# Tuning a nanobody against a Pseudonocardia EthD family reductase

The target is an EthD family reductase from Pseudonocardia, possibly a single domain of the full protein. The site is a largely hydrophobic helical surface, dotted with charges and bordered by a glycine-rich loop and a strand. All structures and effects on binding described here are inferred by computation, not observed.

Target sequence: MYLLTATYAHPDDPERFLAHFRDVHSPIVRRFPGLRHLSWSRCETADGTPPPDHLIARVGFADRESALAALASPAGKEAVDDLALFAGAGVRIDLGEEVVEL

Starting nanobody: QVQLVESGGGLVRPGGSLRLSCAASGSDSDILIMGWYRQAPGKQRELVARIFLPFSLDYADSVKGRFTISRDNAKNAVYLQMNSLKPEDTAVYYCNAKLSRNLKPDYWGQGTQVTVSS

This is the structural model for those sequences.
Amino acid sequence: MYLLTATYAHPDDPERFLAHFRDVHSPIVRRFPGLRHLSWSRCETADGTPPPDHLIARVGFADRESALAALASPAGKEAVDDLALFAGAGVRIDLGEEVVEL
Amino acid sequence: QVQLVESGGGLVRPGGSLRLSCAASGSDSDILIMGWYRQAPGKQRELVARIFLPFSLDYADSVKGRFTISRDNAKNAVYLQMNSLKPEDTAVYYCNAKLSRNLKPDYWGQGTQVTVSS
Repeated sequence: MYLLTATYAHPDDPERFLAHFRDVHSPIVRRFPGLRHLSWSRCETADGTPPPDHLIARVGFADRESALAALASPAGKEAVDDLALFAGAGVRIDLGEEVVEL
Repeated sequence: QVQLVESGGGLVRPGGSLRLSCAASGSDSDILIMGWYRQAPGKQRELVARIFLPFSLDYADSVKGRFTISRDNAKNAVYLQMNSLKPEDTAVYYCNAKLSRNLKPDYWGQGTQVTVSS
């Protein structure tokens, strides 16, 4: 599977971030053509100290071409526009093939 | 910090062409989105074209087929090729950039005037 991984920096208001991500951003991503996987996790550390990042989302496709087509789609453009409404602290986007070992 | 410097504006007759350039200085490895916006007198600023990574392009419907956005990673520059210009394309054109680790505030150029007139 080919993954788009979005890593979000700590927002000023974590509850507002999560509500928007869950109720607005995630539904936009669910409309991506060729979407095979969508998951996210709130970051933690083993010792309870603040993690370096706030939330990581994983968006899966069949291949690189499918991922790029989704980003170019109307839903993909909506998702990019939506980043400014809740991800003002920053987001890093990484692309790569997922190698499943189990 | 990113600084944006636009060039290439001017006066052109209807049906003519212009090429706008925007040079980014600073850490452009952090730039997520670059684009062009325009503002005509008495109107709100509107998106003309933007590029998200080298493979995602977005255009206003009014410019599709006439304008082309491109990015030169080696020169840290973005370009707007404007063909078949119309009087309604008259505006101040602004370069815009968003960084991956600071989506707020946007970075804006100073603007370049494009005038399409007989």

Numbering runs sequentially along each chain, with no antibody scheme. The nanobody's CDR2 (around positions 50 to 58) lies against the helical surface, while CDR3 (around 98 to 105) meets the loop and strand. Every mutation is in the nanobody, and each trial is compared with the baseline, the best design so far.

## Trial 1

We begin with leucine in place of Ile33, methionine in place of Ser56, glutamate in place of Asp58 and glutamine in place of Arg101. On the target, Ile33 touches Val80, Ser56 hydrogen-bonds to the Leu71 backbone, and Asp58 and Arg101 form salt bridges with Lys77 and Asp53, respectively.

The set is predicted to be harmful. No reliable pose emerges, and no one mutation can be blamed.

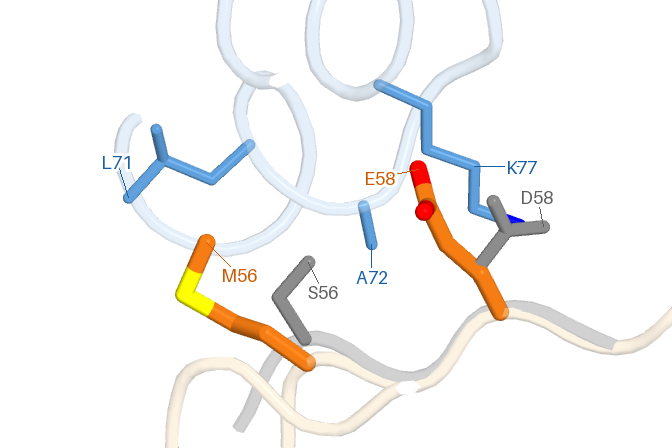
Methionine 56 and glutamate 58 overlaid on the earlier pose near target Leu71, Ala72 and Lys77, with old side chains gray, new ones orange and target residues blue. Each close-up shows one of several predicted models, with close polar atoms joined by dashes; the text counts only contacts that most of the models share.

## Trial 2

Lysine goes in place of Ser100, which pairs backbone to backbone with target Val91.

Predicted affinity falls, and the binding mode becomes uncertain. A positive charge may be unwelcome so near target Arg92.

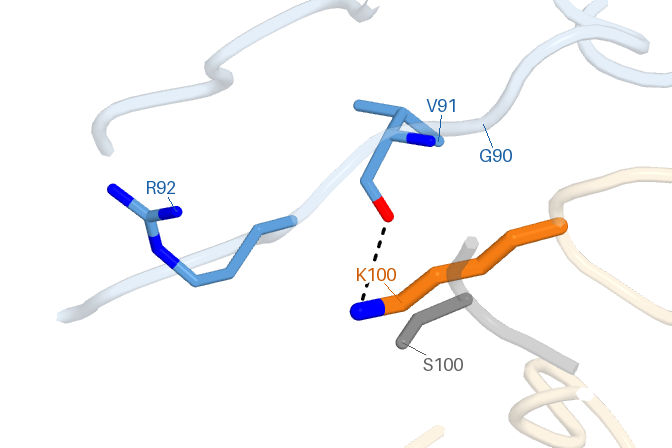
Lysine in place of Ser100, beside target Gly90, Val91 and Arg92.

## Trial 3

Serine in place of Asp58 changes the residue that lies against target Lys77 and pairs with its charge.

This is a predicted loss, with no dependable pose. Serine is short and neutral, so the missing salt bridge is the likely cause.

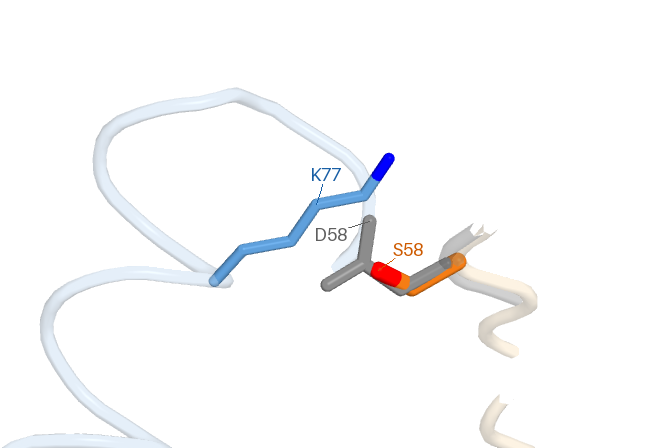
Serine in place of Asp58, overlaid on the earlier pose by target Lys77.

## Trial 4

Here we have lysine in place of Arg50, isoleucine in place of Phe52, leucine in place of Phe55 and glutamate in place of Ser100. Arg50 binds target Asp81 and the Lys77 backbone, the phenylalanines cover target Leu68, Leu71 and Val80, and Ser100 pairs with target Val91.

The combination is predicted to weaken binding. The model cannot place it confidently, which leaves the cause open.

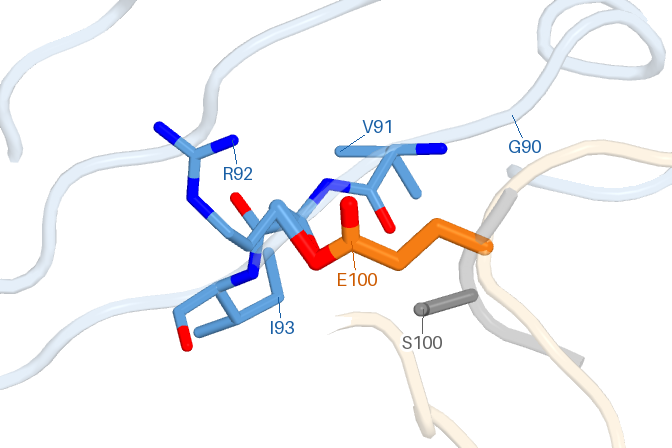
Glutamate in place of Ser100, alongside target residues Gly90 to Ile93.

## Trial 5

This variant has leucine in place of Ile33, proline in place of Leu57, serine in place of Arg101 and arginine in place of Lys104. The old residues respectively contact target Val80, Lys77 (through the Leu57 backbone), Asp53, and both Ala84 and Gly88.

Predicted affinity falls. With four mutations and no trustworthy pose, the contacts offer no explanation.

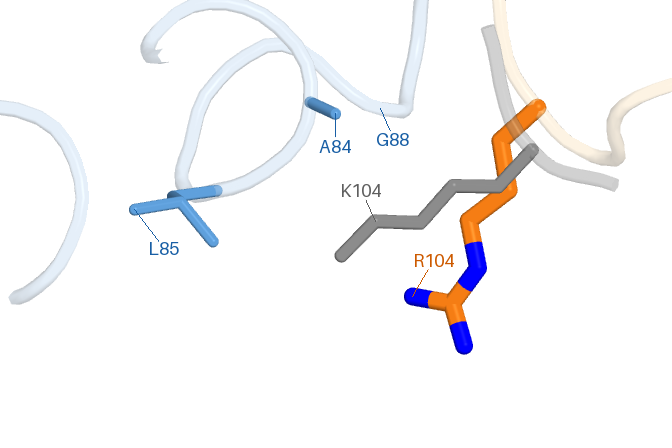
Arginine in place of Lys104, overlaid on the earlier pose near target Ala84, Leu85 and Gly88.

## Trial 6

Next come aspartate in place of Pro54, isoleucine in place of Ser56, serine in place of Arg101 and valine in place of Pro105. Neither proline has a steady contact. Ser56 bonds to the target's Leu71 backbone, and Arg101 pairs with target Asp53 but sits near the like-charged Arg92.

The result is a large predicted gain, and this becomes the baseline. Ile56 rests on target Leu68, Leu71 and Ala72, Ser101 only grazes the loop, and positions 54 and 105 still lack steady contacts. Leu53 now reaches target Ile93 and Lys104 pairs with target Asp12, while Phe52 leaves target Leu71 and Leu57 loses its hydrogen bond. Added hydrophobic burial and relief of charge repulsion are both plausible, though neither is isolated.

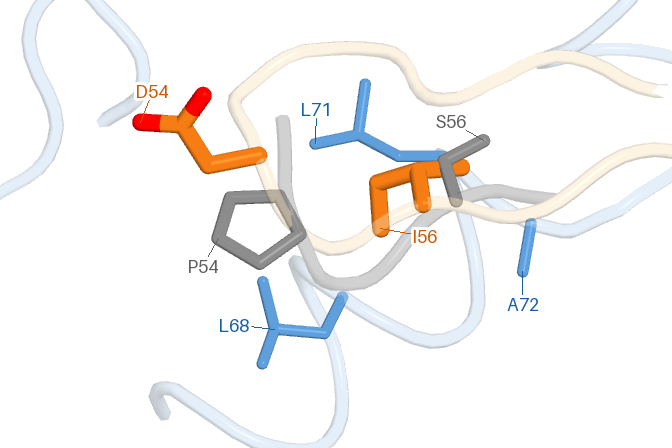
Isoleucine in place of Ser56 and aspartate in place of Pro54, with target Leu68, Leu71 and Ala72.

## Trial 7

Arginine goes in place of Ser100, the backbone partner of target Val91.

The mutation is predicted to be harmful, although the backbone bond survives and Ile33 gains contact with target Val80. As with lysine, repulsion from target Arg92 is possible, but the contacts do not establish it.

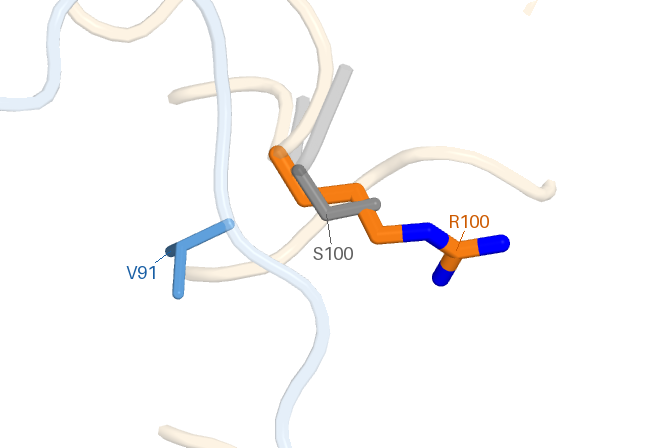
Arginine in place of Ser100, next to target Val91.

## Trial 8

We take methionine in place of Arg50, arginine in place of Leu53, serine in place of Lys98 and tryptophan in place of Leu103. Arg50 pairs with target Asp81, Leu53 touches target Ile93, Lys98 brushes target Ala84, and Leu103 nestles against target Leu83, Ala87 and Gly88.

Predicted affinity falls sharply, and no convincing pose remains. The lost salt bridge, a charge at a hydrophobic contact or crowding by tryptophan could each contribute.

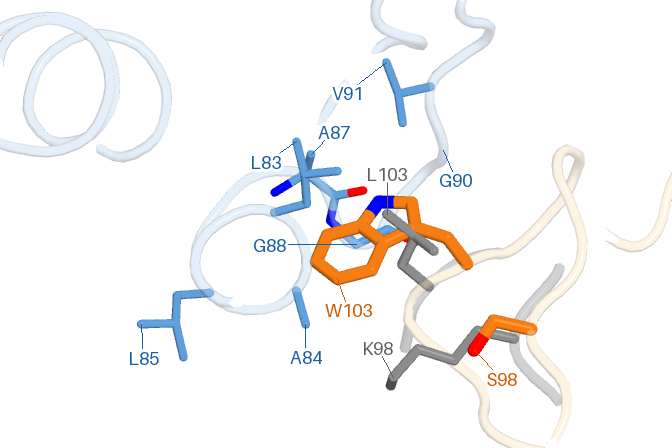
Tryptophan 103 and serine 98 overlaid on the earlier pose, with target residues including Leu83, Ala84, Ala87 and Gly88.

## Trial 9

This trial puts tyrosine in place of Phe52, glutamine in place of Leu53 and tyrosine in place of Asp58. Between them, Phe52 and Leu53 cover target Val80 and Ile93, while Asp58 pairs with target Lys77.

A large predicted loss follows. Tyr52 and Gln53 add hydrogen bonds to the target backbone at Val91 and Ile93, and Tyr58 still touches Lys77. However, the salt bridges to target Lys77 and Asp12 both disappear, and the new bonds seemingly cannot compensate.

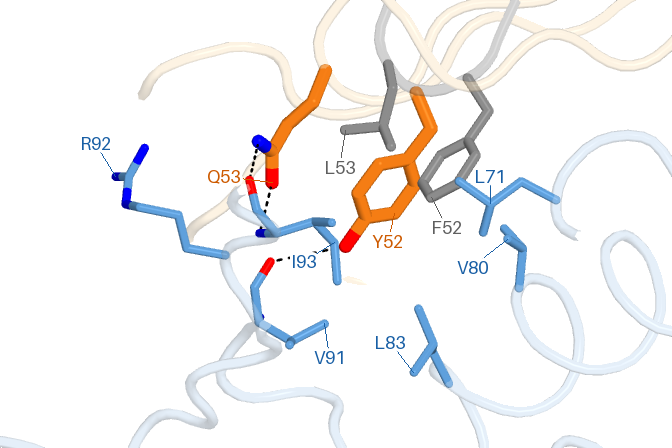
Tyrosine in place of Phe52 and glutamine in place of Leu53, amid target residues including Val80, Val91, Arg92 and Ile93.

## Trial 10

Now we have methionine in place of Phe52, alanine in place of Leu57 and threonine in place of Ser101. Phe52 lies on target Val80 and Ile93, Leu57 has no stable partner, and Ser101 skims target Ala89 and Gly90.

Together they are predicted to strengthen binding, and all three are carried forward. Met52 lies on target Lys77 and Val80, the Ala57 backbone bonds to Lys77, and Thr101 remains peripheral. Leu53 moves from target Ile93 to Leu71 and Val80, and Ile33 also meets Val80. Flexible methionine may let CDR2 settle onto the helical surface, though it is not tested alone.

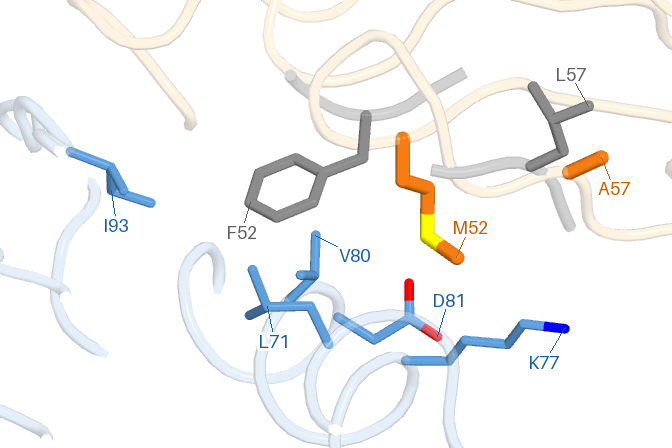
Methionine in place of Phe52 and alanine in place of Leu57, with target Leu71, Lys77, Val80, Asp81 and Ile93.

## Trial 11

The mutations are leucine in place of Ile33, alanine in place of Ile56 and proline in place of Ala57. Ile33 touches target Val80, Ile56 spans target Leu71, Ala72 and Lys77, and Ala57 bonds to that lysine.

They are predicted to be very harmful. Leu33 keeps its contact, but Ala56 reaches only target Leu68 and Leu71, Pro57 has no steady partner, and Met52 slides toward target Leu71 and Ile93. A smaller side chain beside a rigid proline may unseat CDR2.

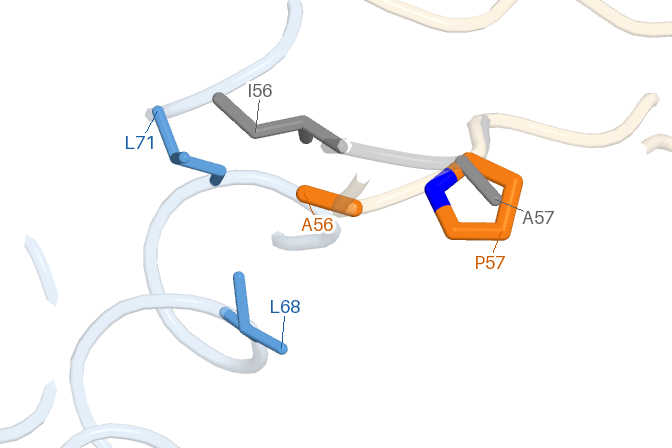
Alanine 56 and proline 57 near target Leu68 and Leu71, with the old binder overlaid on the new pose.

## Trial 12

Glutamate goes in place of Ala57, whose backbone hydrogen-bonds to target Lys77.

Predicted affinity rises, giving a new baseline. Glu57 loses that bond and only brushes the lysine, so direct contacts do not explain the gain. Longer-range attraction to the positive charge is one possibility.

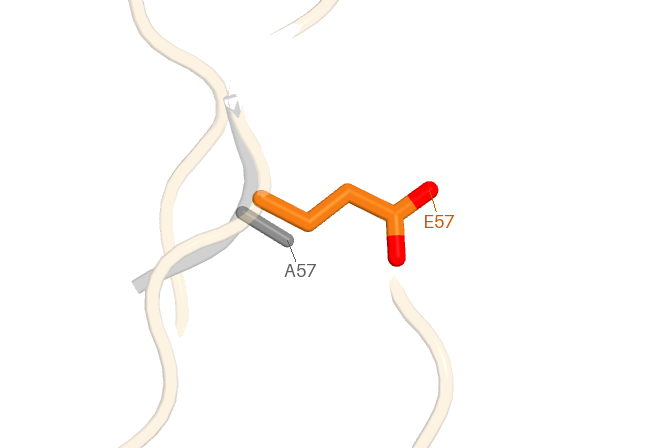
Glutamate in place of Ala57, with no target residue close enough to be drawn.

## Trial 13

Phenylalanine in place of Ser100 again alters the backbone partner of target Val91.

The change is predicted to be harmless but no better, so serine stays. Phe100 keeps the backbone bond and adds packing on target Val91 and Ile93. There is evidently room for bulk, without a clear reward.

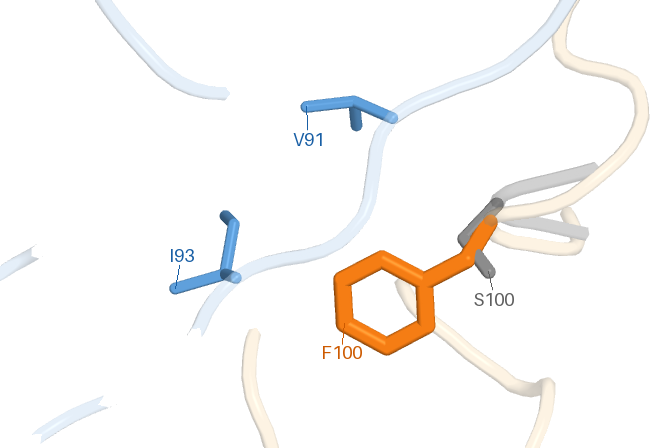
Phenylalanine in place of Ser100, by target Val91 and Ile93.

## Trial 14

We try asparagine in place of Asp58, the salt-bridge partner of target Lys77.

This is predicted to weaken binding greatly. Asn58 still touches the lysine but cannot form the salt bridge, and Ile33, Met52 and Leu53 each lose a contact. Since asparagine is nearly aspartate's shape, the charge is probably what matters, as serine also suggests.

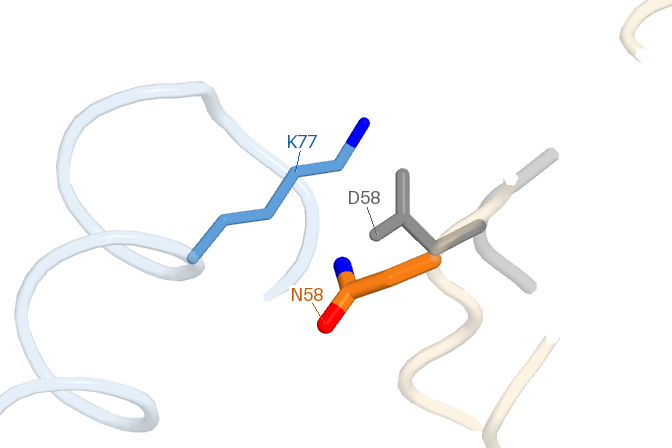
Asparagine in place of Asp58, facing target Lys77.

## Trial 15

Aspartate goes in place of Ile56, which covers target Leu71, Ala72 and Lys77.

Predicted affinity falls steeply. Asp56 forms a salt bridge with target Lys77 and still touches Leu71, but it leaves Ala72, and the neighboring hydrophobic contacts rearrange. The ion pair probably cannot repay the cost of putting a charge on this nonpolar patch.

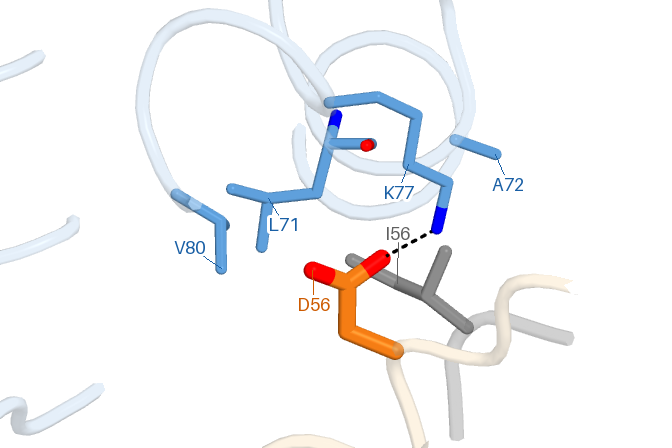
Aspartate in place of Ile56, with target Leu71, Ala72, Lys77 and Val80.

## Trial 16

This set has phenylalanine in place of Leu32, tryptophan in place of Met52, leucine in place of Ser100 and arginine in place of Lys104. Leu32 and Met52 share target Val80, Ser100 pairs with target Val91, and Lys104 contacts target Asp12 and Gly88.

The predicted loss is large, and the pose is unresolved. Two bigger rings may crowd target Val80, but that is conjecture.

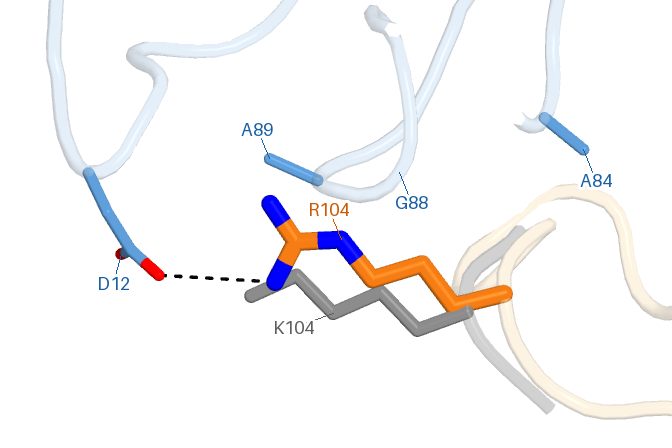
Arginine in place of Lys104, near target Asp12, Ala84, Gly88 and Ala89.

## Trial 17

In CDR3 we put valine in place of Ser100, alanine in place of Leu103 and asparagine in place of Lys104. Ser100 bonds to target Val91, Leu103 fits against target Leu83, Ala84, Ala87 and Gly88, and Lys104 pairs with target Asp12.

The trio is predicted to be strongly harmful and yields no credible pose. Removing both the leucine's bulk and the lysine's charge plausibly loosens CDR3.

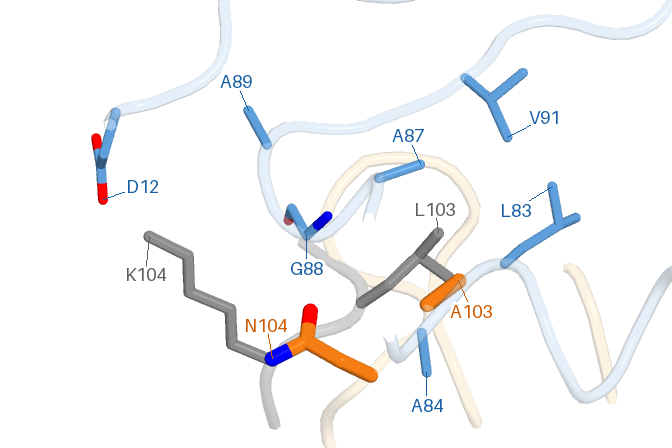
Asparagine 104 and alanine 103 overlaid on the earlier pose, with target residues including Asp12, Leu83, Ala84, Ala87 and Gly88.

## The final design

The best design comes from trial 12, with a confidently modelled interface and far stronger predicted binding than the start. Its changed residues are Met52, Asp54, Ile56, Glu57, Thr101 and Val105.

Final nanobody: QVQLVESGGGLVRPGGSLRLSCAASGSDSDILIMGWYRQAPGKQRELVARIMLDFIEDYADSVKGRFTISRDNAKNAVYLQMNSLKPEDTAVYYCNAKLSTNLKVDYWGQGTQVTVSS

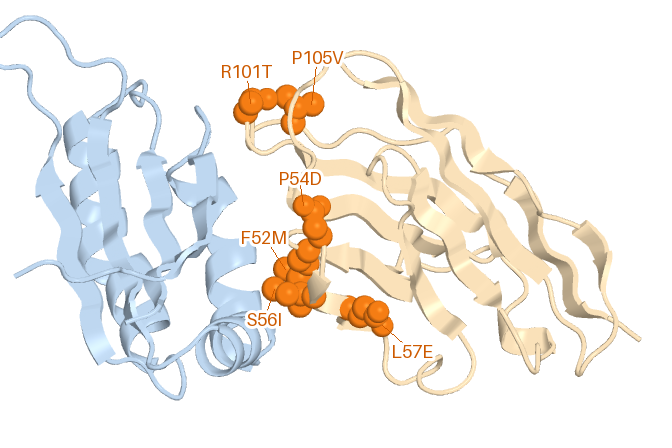
The whole final complex, with the target pale blue, the nanobody pale orange and side chains that differ from the start as orange spheres.

## What this target wants

The predictions favor hydrophobic coverage of target Leu68, Leu71, Ala72 and Val80, supplied by the nanobody's Leu32, Ile33, Met52, Leu53, Phe55 and Ile56. Around that patch they favor complementary charges: Asp58 for target Lys77, Arg50 for target Asp81 and Lys104 for target Asp12. Glutamate also suits position 57, for unclear reasons. In CDR3, Leu103 supplies aliphatic packing and a backbone bond to target Gly88, while position 100 bonds to the Val91 backbone and accepts serine or phenylalanine.

Single mutations argue against neutralizing Asp58, putting an acid at 56 or placing a positive charge at 100. The cases for keeping Arg50, Leu103 and Lys104, and for avoiding tyrosine or tryptophan at 52, are less certain because they rest on combined mutations.